# Substitutions in a minibinder against a STAS/SEC14 domain protein

The target is a STAS/SEC14 domain-containing protein from Sphingomonadaceae.

Target sequence: MPDCHYALTFRPDLRLMDVAWHRHFTVNDVAAYARACWTEFDRHGFYPGYLLRMDMSRSAIQPQNALAMFRTHFAGFPQARRIAIVTASALARLQVQREMTQSYLQIFDRADTAFAWLTQDVAAVA

Starting binder, 94 residues: MTYEELMNLSEEELEEFLENDPKEFVDIFLENISFDELRKLLKEYQDDDYAEKVVEEMKDYKKNGAPDDEKSRLALLNIGIDLIDVIYQMRYNQ

Co-folded model of the target and the binder:
């Protein structure tokens, strides 16, 4: 059975790239994940200004060599309008804060609050 | 907990231990790895300046201890994240 390290879903109706990580990545895992992200992003017709949810609530923190590969493989990846990270782990929060400094990024304990924050403009009904 | 036991914990167990008792986690390393060896391991996957920063933080901790406050707890957690990476390198890379 394939050992799935992530789930990747695109919601074009919301312009949402929805990602969940299930465990830490090796260098090879990052390469495969990045290929899927680049390929599926283009295939679904996505472009800069999309919404990104990254659910890390079920994964271990990532080793430094994997983080280096994320930086390499995602160089030039189209810029999100908002990034929501989902984790209740103090360790994962610290790691994200060390690695990602975007002003449009926020960290949430729960996936539903992350989703609400991401889609506030899309689902804005007065 | 012994150094050998720590080195054999699962990823989930390592994170749980570090999160719950960062002082003991870091102390186990201090008792079992020299600063020169730690520096060498950190430099393999991070830049030299970062490795020196972590080593200096651990030296300061060894000399002065850590107050029981949130800032000190977060500092030890940050050191611990780098030490978990050292453990992974020892398991999966030579």
């Amino acid at each position: 059975m394939p050992d799935c390290h992530y789930a990747l879903t695109f919601r074009p109706d919301l312009r949402l790239m929805d990602v969940a990580w299930h465990r830490h990545f090796t260098v090879n895992d990052v390469a495969a994940y990045a290929r899927a992200c680049w390929t599926e992003f283009d295939r679904h017709g996505f472009y800069p200004g999309y919404l990104l949810r990254m659910d890390m609530s079920r994964s271990a923190i990532q080793p430094q060599n994997a983080l280096a590969m994320f930086r390499t493989h995602f160089a030039g990846f189209p810029q999100a309008r908002r990034i929501a990270i989902v984790t209740a782990s103090a360790l994962a929060r610290l790691q994200v804060q060390r690695e990602m400094t975007q002003s449009y990024l926020q960290i949430f304990d729960r996936a539903d609050t992350a989703f609400a924050w991401l889609t506030q403009d899309v689902a804005a009904v007065a | 907990m012994t150094y050998e036991e720590l080195m054999n914990l699962s990823e989930e167990e390592l994170e749980e231990f570090l999160e719950n008792d960062p002082k003991e986690f870091v102390d186990i390393f201090l008792e079992n790895i020299s600063f020169d060896e730690l520096r060498k391991l950190l430099k393999e996957y991070q830049d030299d300046d970062y490795a020196e920063k972590v080593v200096e933080e651990m030296k300061d901790y060894k000399k002065n201890g850590a107050p029981d406050d949130e800032k000190s707890r977060l500092a030890l957690l940050n050191i611990g994240i780098d030490l978990i990476d050292v453990i992974y390198q020892m398991r999966y890379n030579q």

The target's site combines loop residues H24, T26, S59, A60, I61, P63 and S89 with helical residues V27, Q64, N65, A90, L91, L94, Q95 and R98. The starting binder met it mainly with helices 2 and 6. All structures and binding outcomes here were computed, and none was measured.

Each design was compared with the baseline, the best design up to that point. Substitutions always refer to the binder.

## Y50I/L74R

Y50I/L74R was predicted to be damaging. In the starting baseline, Y50 on helix 5 hydrogen-bonded to the target's R98, and L74 on helix 6 lay against the target's L94. Isoleucine cannot make that bond, and arginine brings charge to a hydrophobic contact. Either could have mattered, but the variant had no reliable placement to inspect.

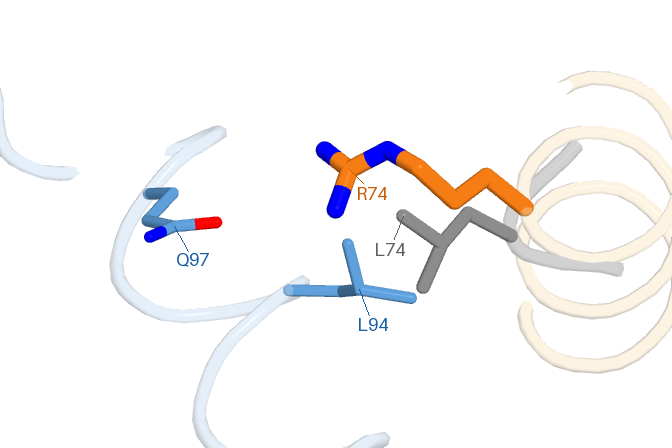
L74R beside target L94 and Q97, with the old side chain gray, the new one orange and target residues blue. Dashes in these pictures mark polar contacts in a single prediction; the text counts only contacts that most of the models share.

## L77R/D85N

With L77R/D85N, predicted affinity was much lower. On helix 6, L77 had rested on the target's L91 and L94, while D85 met target P63 and Q64 and hydrogen-bonded to the Q64 backbone. The variant could not be docked with confidence. Forcing a charge between two leucines seems the harsher change, although the loss of the aspartate's charge was not tested separately.

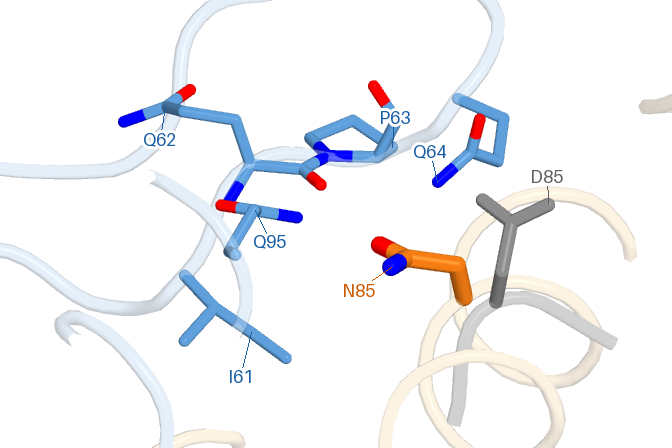
D85N, laid onto the baseline pose, with target I61, P63, Q64 and Q95.

## E19D/Y45H

Predicted binding was weaker for E19D/Y45H. E19 on helix 2 had only grazed the target's S89, A90 and L91, and Y45 on helix 4 had only grazed its N65. Both replacements are smaller, and the resulting pose was uncertain. Such faint starting contacts do little to explain the loss.

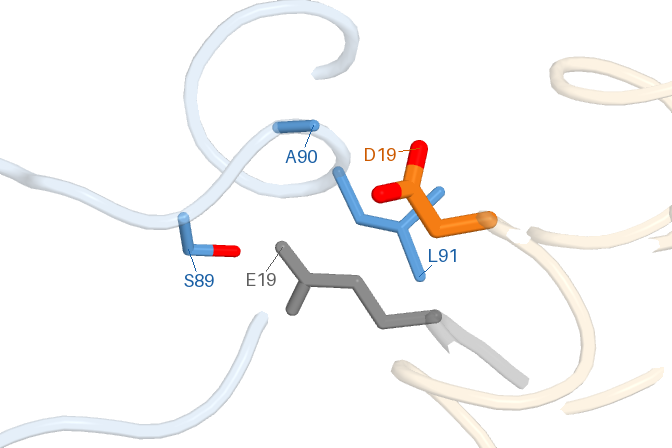
E19D near target S89, A90 and L91.

## E11K/Y50W

E11K/Y50W lowered predicted affinity. E11 on helix 2 had hydrogen-bonded to the target's H24, and lysine reverses its charge. Tryptophan replaces the hydroxyl-bearing ring of Y50, a partner of target R98, with a bulkier one. No dependable pose emerged to show which change was responsible.

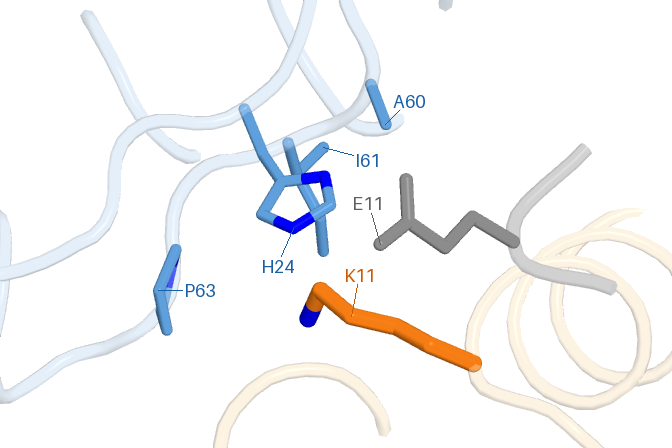
E11K with target H24, A60, I61 and P63.

## E19D/D82E

The pair E19D/D82E was predicted to be damaging, and left the binder's placement unresolved. Both substitutions keep the charge but alter its reach. D82 on helix 6 had formed a salt bridge with the target's R98, which a longer side chain might misalign. E19D had now featured in two weaker predictions, so shortening that residue beside target S89 to L91 was also suspect.

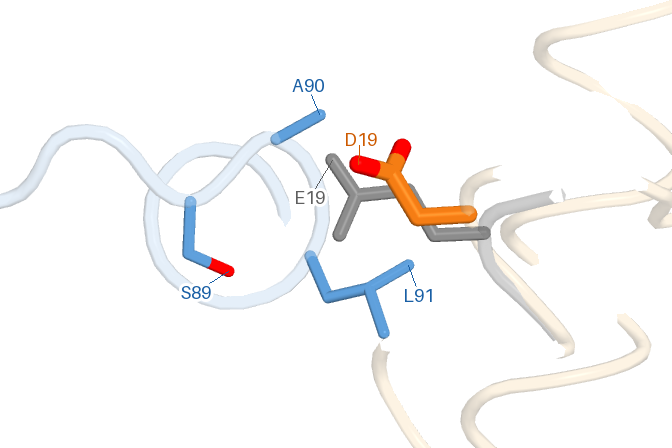
E19D beside target S89, A90 and L91.

## L18M/D85G

Predicted binding was much stronger with L18M/D85G, which became the baseline. M18 on helix 2 kept the leucine's contact with target L91. G85 gave up the aspartate's hydrogen bond to the target's Q64 backbone and only brushed P63. Binder Y45 now bonded to that backbone and leaned on P63, and binder E19 settled against target A90, while Y50 lost its bond to target R98.

Removing the aspartate may have spared the cost of burying a charge and made room for a closer fit. The flexible methionine could also have contributed.

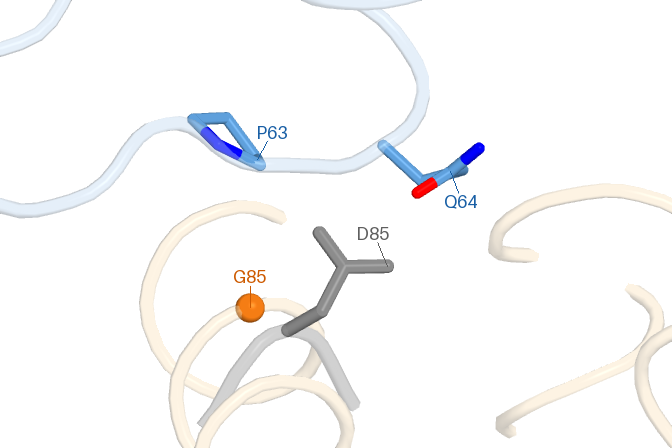
D85G opposite target P63 and Q64.

## N78L/Q89E

N78L/Q89E gave lower predicted affinity. On helix 6, N78 had hydrogen-bonded through its backbone to the target's R98, whereas L78 made only glancing contact with target L94 and R98. Q89 had lain against target N65, and E89 bonded to the backbone of Q64 and N65. Those new bonds may not have repaid the cost of drawing a carboxylate out of water, though the cause was not isolated.

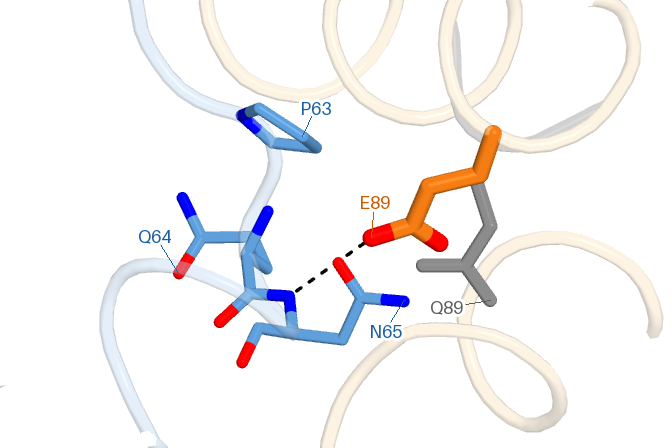
Q89E with target P63, Q64 and N65.

## E15K/Q89R

E15K/Q89R was predicted to be severely damaging. E15 on helix 2 had nestled against the target's A60, I61 and L91 and hydrogen-bonded to the I61 backbone. K15 still touched I61 but bonded to the S59 backbone instead, as might be expected when a hydrogen-bond acceptor becomes a donor. R89 lost the contact with target N65 and found no lasting partner.

Binder Y45, Y50 and Y88 gained contacts, but L74 left target L94, and both N78 and D82 lost their links to target R98. The disturbance thus spread well beyond the substituted positions.

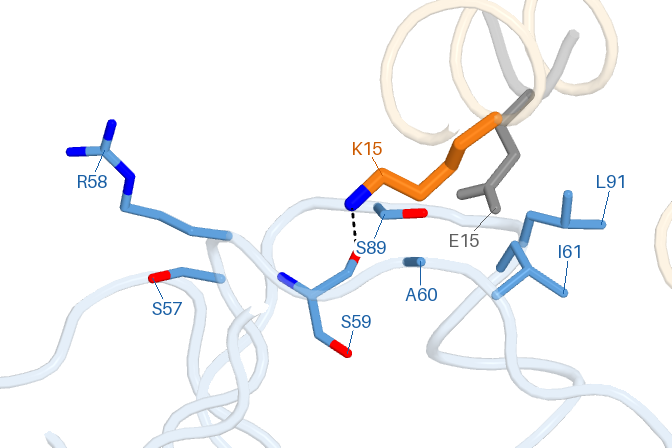
E15K among target S59, A60, I61, S89 and L91.

## Q46L/N78L

Q46L/N78L was predicted to be advantageous and was carried forward. In a binder loop, L46 stayed against the target's Q64 without the glutamine's hydrogen bond. L78 traded a backbone bond to target R98 for close contact with that residue, whose long aliphatic stem can suit a leucine. Binder Y50 took over the hydrogen bonding to both Q64 and R98, while Y45 withdrew from target P63 and Q64.

N78L had weakened predicted binding alongside Q89E on the same baseline, so the difference lay in its partner substitution. Its own contribution remained unknown.

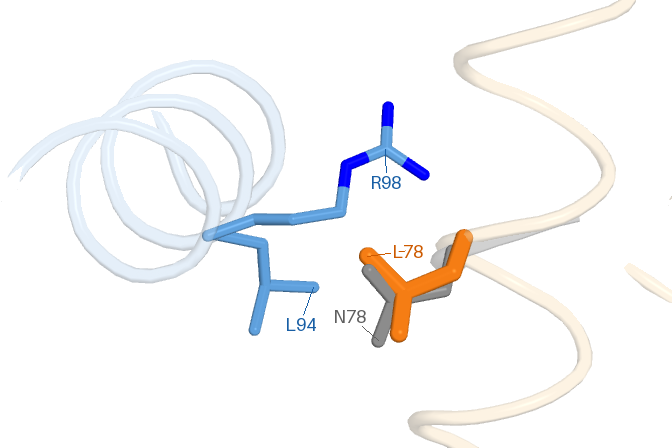
N78L next to target L94 and R98.

## I81D/N93R

Predicted affinity fell sharply with I81D/N93R. I81 on helix 6 had sat against the target's I61 and L91, whereas N93, in the binder's terminal loop, had no regular partner. The variant lacked a credible pose. A carboxylate facing those hydrophobic side chains is the likelier cause, since it would shed water without finding a countercharge.

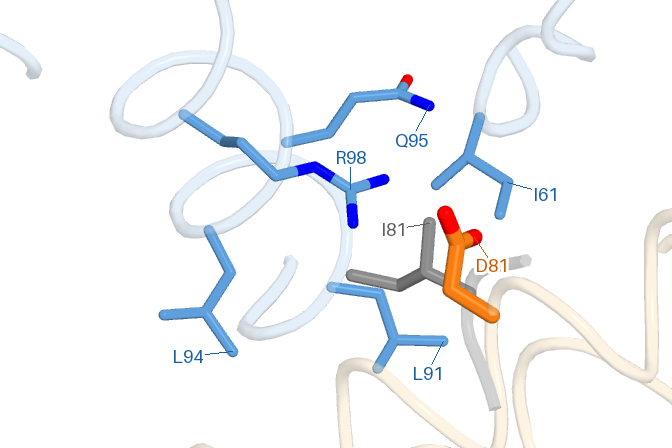
I81D, laid onto the baseline pose, with target I61, L91, L94, Q95 and R98.

## Y50H/L74V

Y50H/L74V raised predicted affinity and became the new baseline. H50 remained against the target's Q64 but lacked the tyrosine's hydrogen bonds to Q64 and R98, so these were evidently dispensable. V74 preserved the contact with target L94, which binder I81 now reached too. An unfavorable close approach between binder K53 and target R98, both positive, also disappeared.

The two smaller side chains may have let helix 6 seat better while easing that repulsion, but neither can be credited alone.

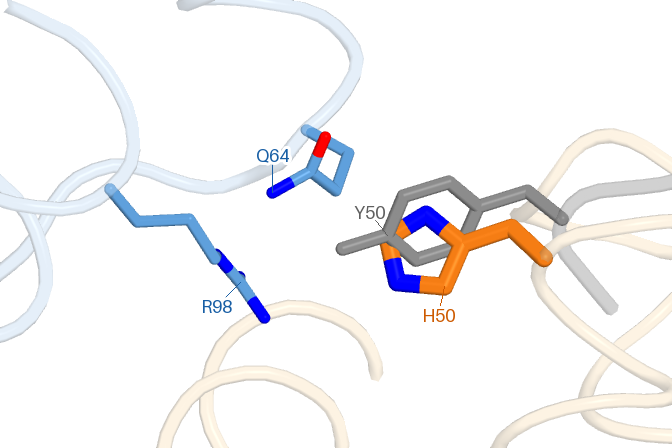
Y50H with target Q64 and R98.

## E11F/Q94R

For E11F/Q94R, predicted binding was far weaker. E11 had hydrogen-bonded to the target's H24 and touched A60, while F11 offered only nonpolar contact with H24. At the binder's C terminus, R94 abandoned the glutamine's contact with target T26. Binder Y45 and Y88 gained interactions, but contacts of H50, Y88 and Q89 with target Q64, A60 and P63, respectively, were lost. Together with E11K, this suggested a preference for an acceptor near H24, though both tests involved a second substitution.

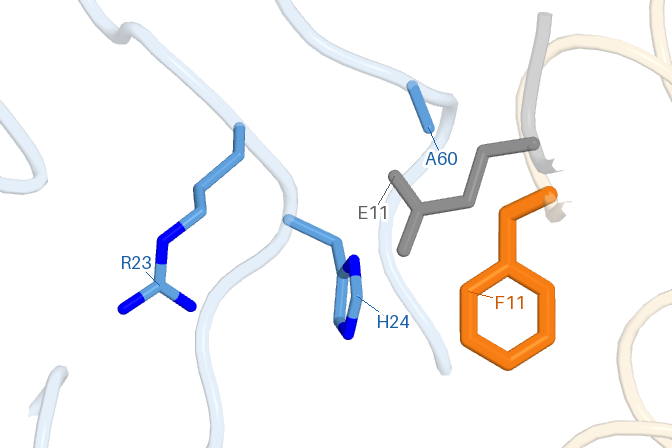
E11F beside target R23, H24 and A60.

## I81D/D82I

I81D/D82I was predicted to be highly damaging. In the baseline, I81 fitted among the target's I61, L91, L94 and Q95, and D82 paired with its R98. Exchanging the two residue types produced a different pose, with D81 against target R23 and hydrogen-bonded to H24, and I82 on target I61. Each found chemically suitable partners at the expense of the original arrangement, which suggests that this hydrophobic and acidic pair set the position of helix 6.

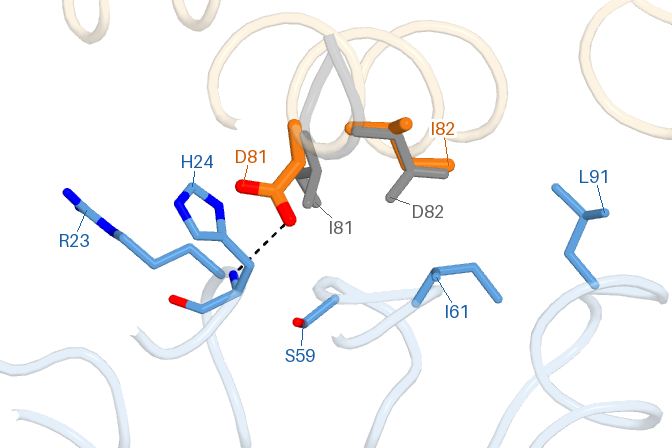
I81D/D82I with target R23, H24, S59, I61 and L91, the baseline binder laid onto the new pose.

## E15K/Q94N

A large drop in predicted affinity followed E15K/Q94N. Lysine again exchanged the bond to the target's I61 backbone for one to S59, touching I61 and S89 but leaving A60 and L91. The shorter binder N94 no longer held target T26. Although E11 and Y45 gained contacts, I81 lost target L94, Y88 lost target A60, and the salt bridge from D82 to target R98 broke. That bridge had now failed in both E15K designs, pointing to the lysine as a shared cause.

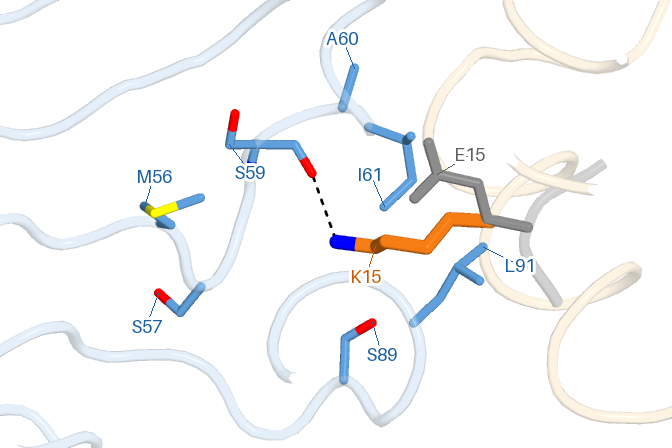
E15K with target S59, A60, I61, S89 and L91.

## E15Q/Y88F

E15Q/Y88F made predicted binding much weaker. Q15 kept the bond to the target's I61 backbone and the contacts with A60 and L91, and added a bond to S89. On helix 6, Y88 had spanned target H24, A60 and I61, but F88 shifted to P63. Binder H50 also lost target Q64, and Q89 lost P63 and its bond to the N65 backbone. Retaining the I61 bond was therefore not enough, and the glutamate's charge, the tyrosine's hydroxyl or both may have been needed.

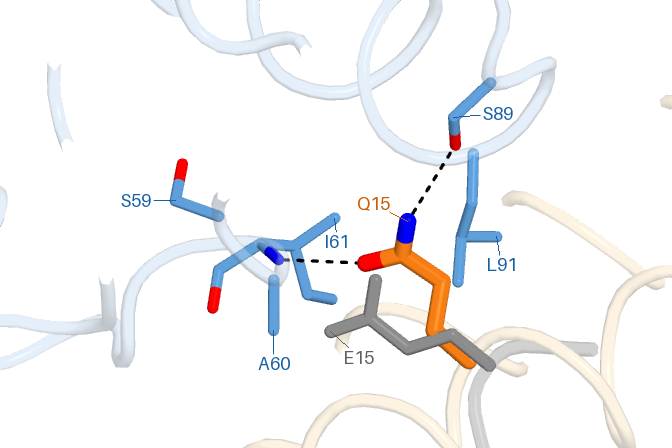
E15Q near target S59, A60, I61, S89 and L91.

## I81F/Q89I

I81F/Q89I was predicted to be very damaging, with no trustworthy pose. Phenylalanine is hydrophobic but may be too bulky for the space I81 filled among the target's I61, L91, L94 and Q95. Isoleucine at 89 also removes the amide of a residue that had touched target P63 and N65 and bonded to the N65 backbone.

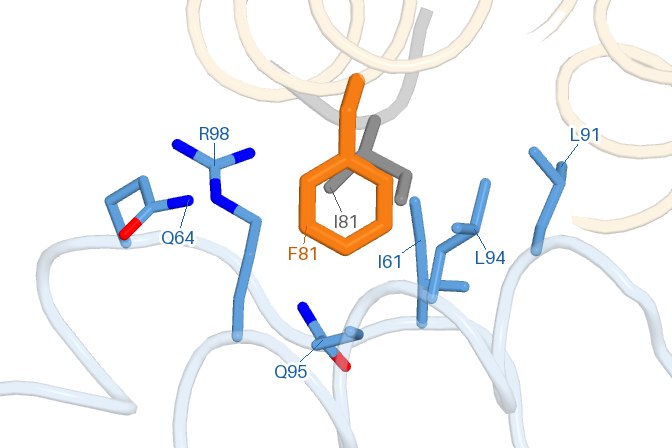
I81F with target I61, L91, L94, Q95 and R98.

## E15D/L77N

Predicted affinity was far lower with E15D/L77N. D15 retained the target's A60 and I61, including the backbone bond, but fell short of L91. N77 still lay against target L91 and L94, now presenting a polar amide to them. Binder E19 lost target A90, and Y88 lost A60 and I61. Both substitutions reduced the nonpolar cover over L91, a plausible reason for the loss.

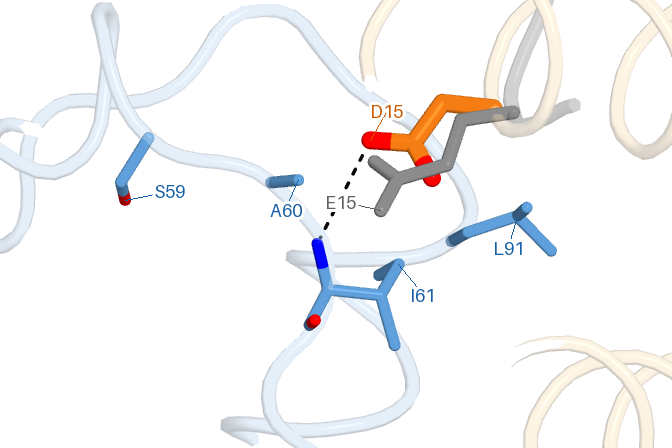
E15D with target S59, A60, I61 and L91.

## I81L/D82L

I81L/D82L greatly weakened predicted binding and gave no well-defined complex. Leucine at 82 cannot form the salt bridge to the target's R98. Leucine at 81 keeps isoleucine's size but branches differently, which could spoil the fit against target I61, L91, L94 and Q95. The two effects could not be separated.

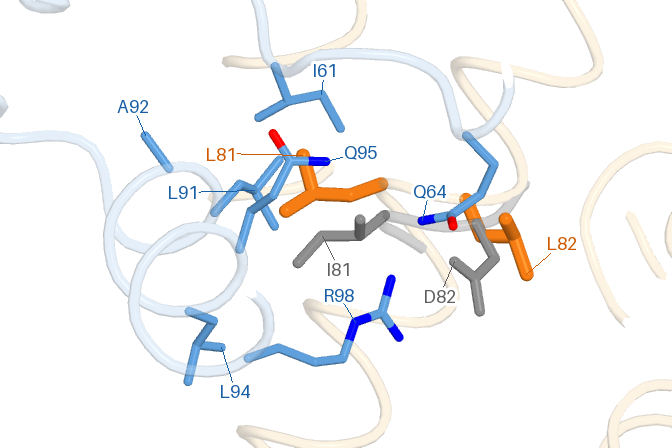
I81L/D82L, laid onto the baseline pose, with target I61, L91, L94, Q95 and R98.

## The final design and the target's preferences

The best design was the baseline established by Y50H/L74V, carrying L18M/Q46L/Y50H/L74V/N78L/D85G in all. Its interface was modelled with confidence, and its predicted binding was much stronger than that of the start.

Final sequence: MTYEELMNLSEEELEEFMENDPKEFVDIFLENISFDELRKLLKEYLDDDHAEKVVEEMKDYKKNGAPDDEKSRVALLLIGIDLIGVIYQMRYNQ

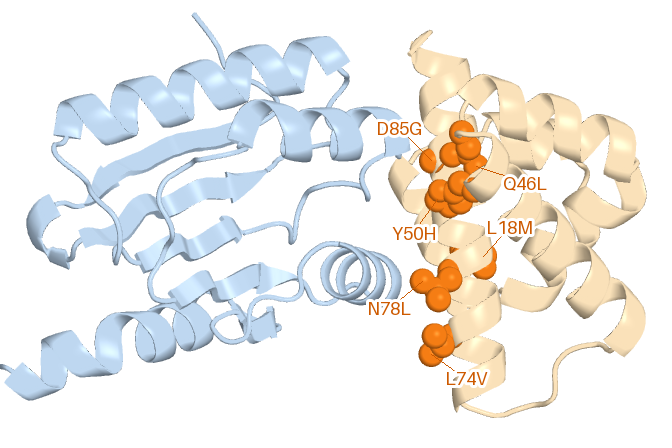
The final complex, with the target pale blue, the binder pale orange and side chains that differ from the start as orange spheres.

Because substitutions came in pairs, preferences at single positions are inferences. The predictions favor covering the target's I61, L91 and L94 with aliphatic side chains, here binder M18, V74, L77, I81 and I84. Isoleucine was preferred at 81, where designs with aspartate, phenylalanine or leucine all fared much worse.

Around that core, the predictions favor glutamate at binder 15 for the target's I61 backbone, glutamate at 11 for H24, glutamate at 19 for S89 to L91, and aspartate at 82 for R98. They also favor tyrosine at binder 88 across target H24, A60 and I61, and glutamines at 89 and 94 for target N65 and T26. Near target P63 and Q64, the best combination was glycine at binder 85 with leucine at 46 and histidine at 50, even though it gave up hydrogen bonds.

The predictions argue against charged or polar side chains at binder 74, 77 and 81, against lysine at 11 or 15, and against changing the length of the acidic side chains at 15, 19 and 82.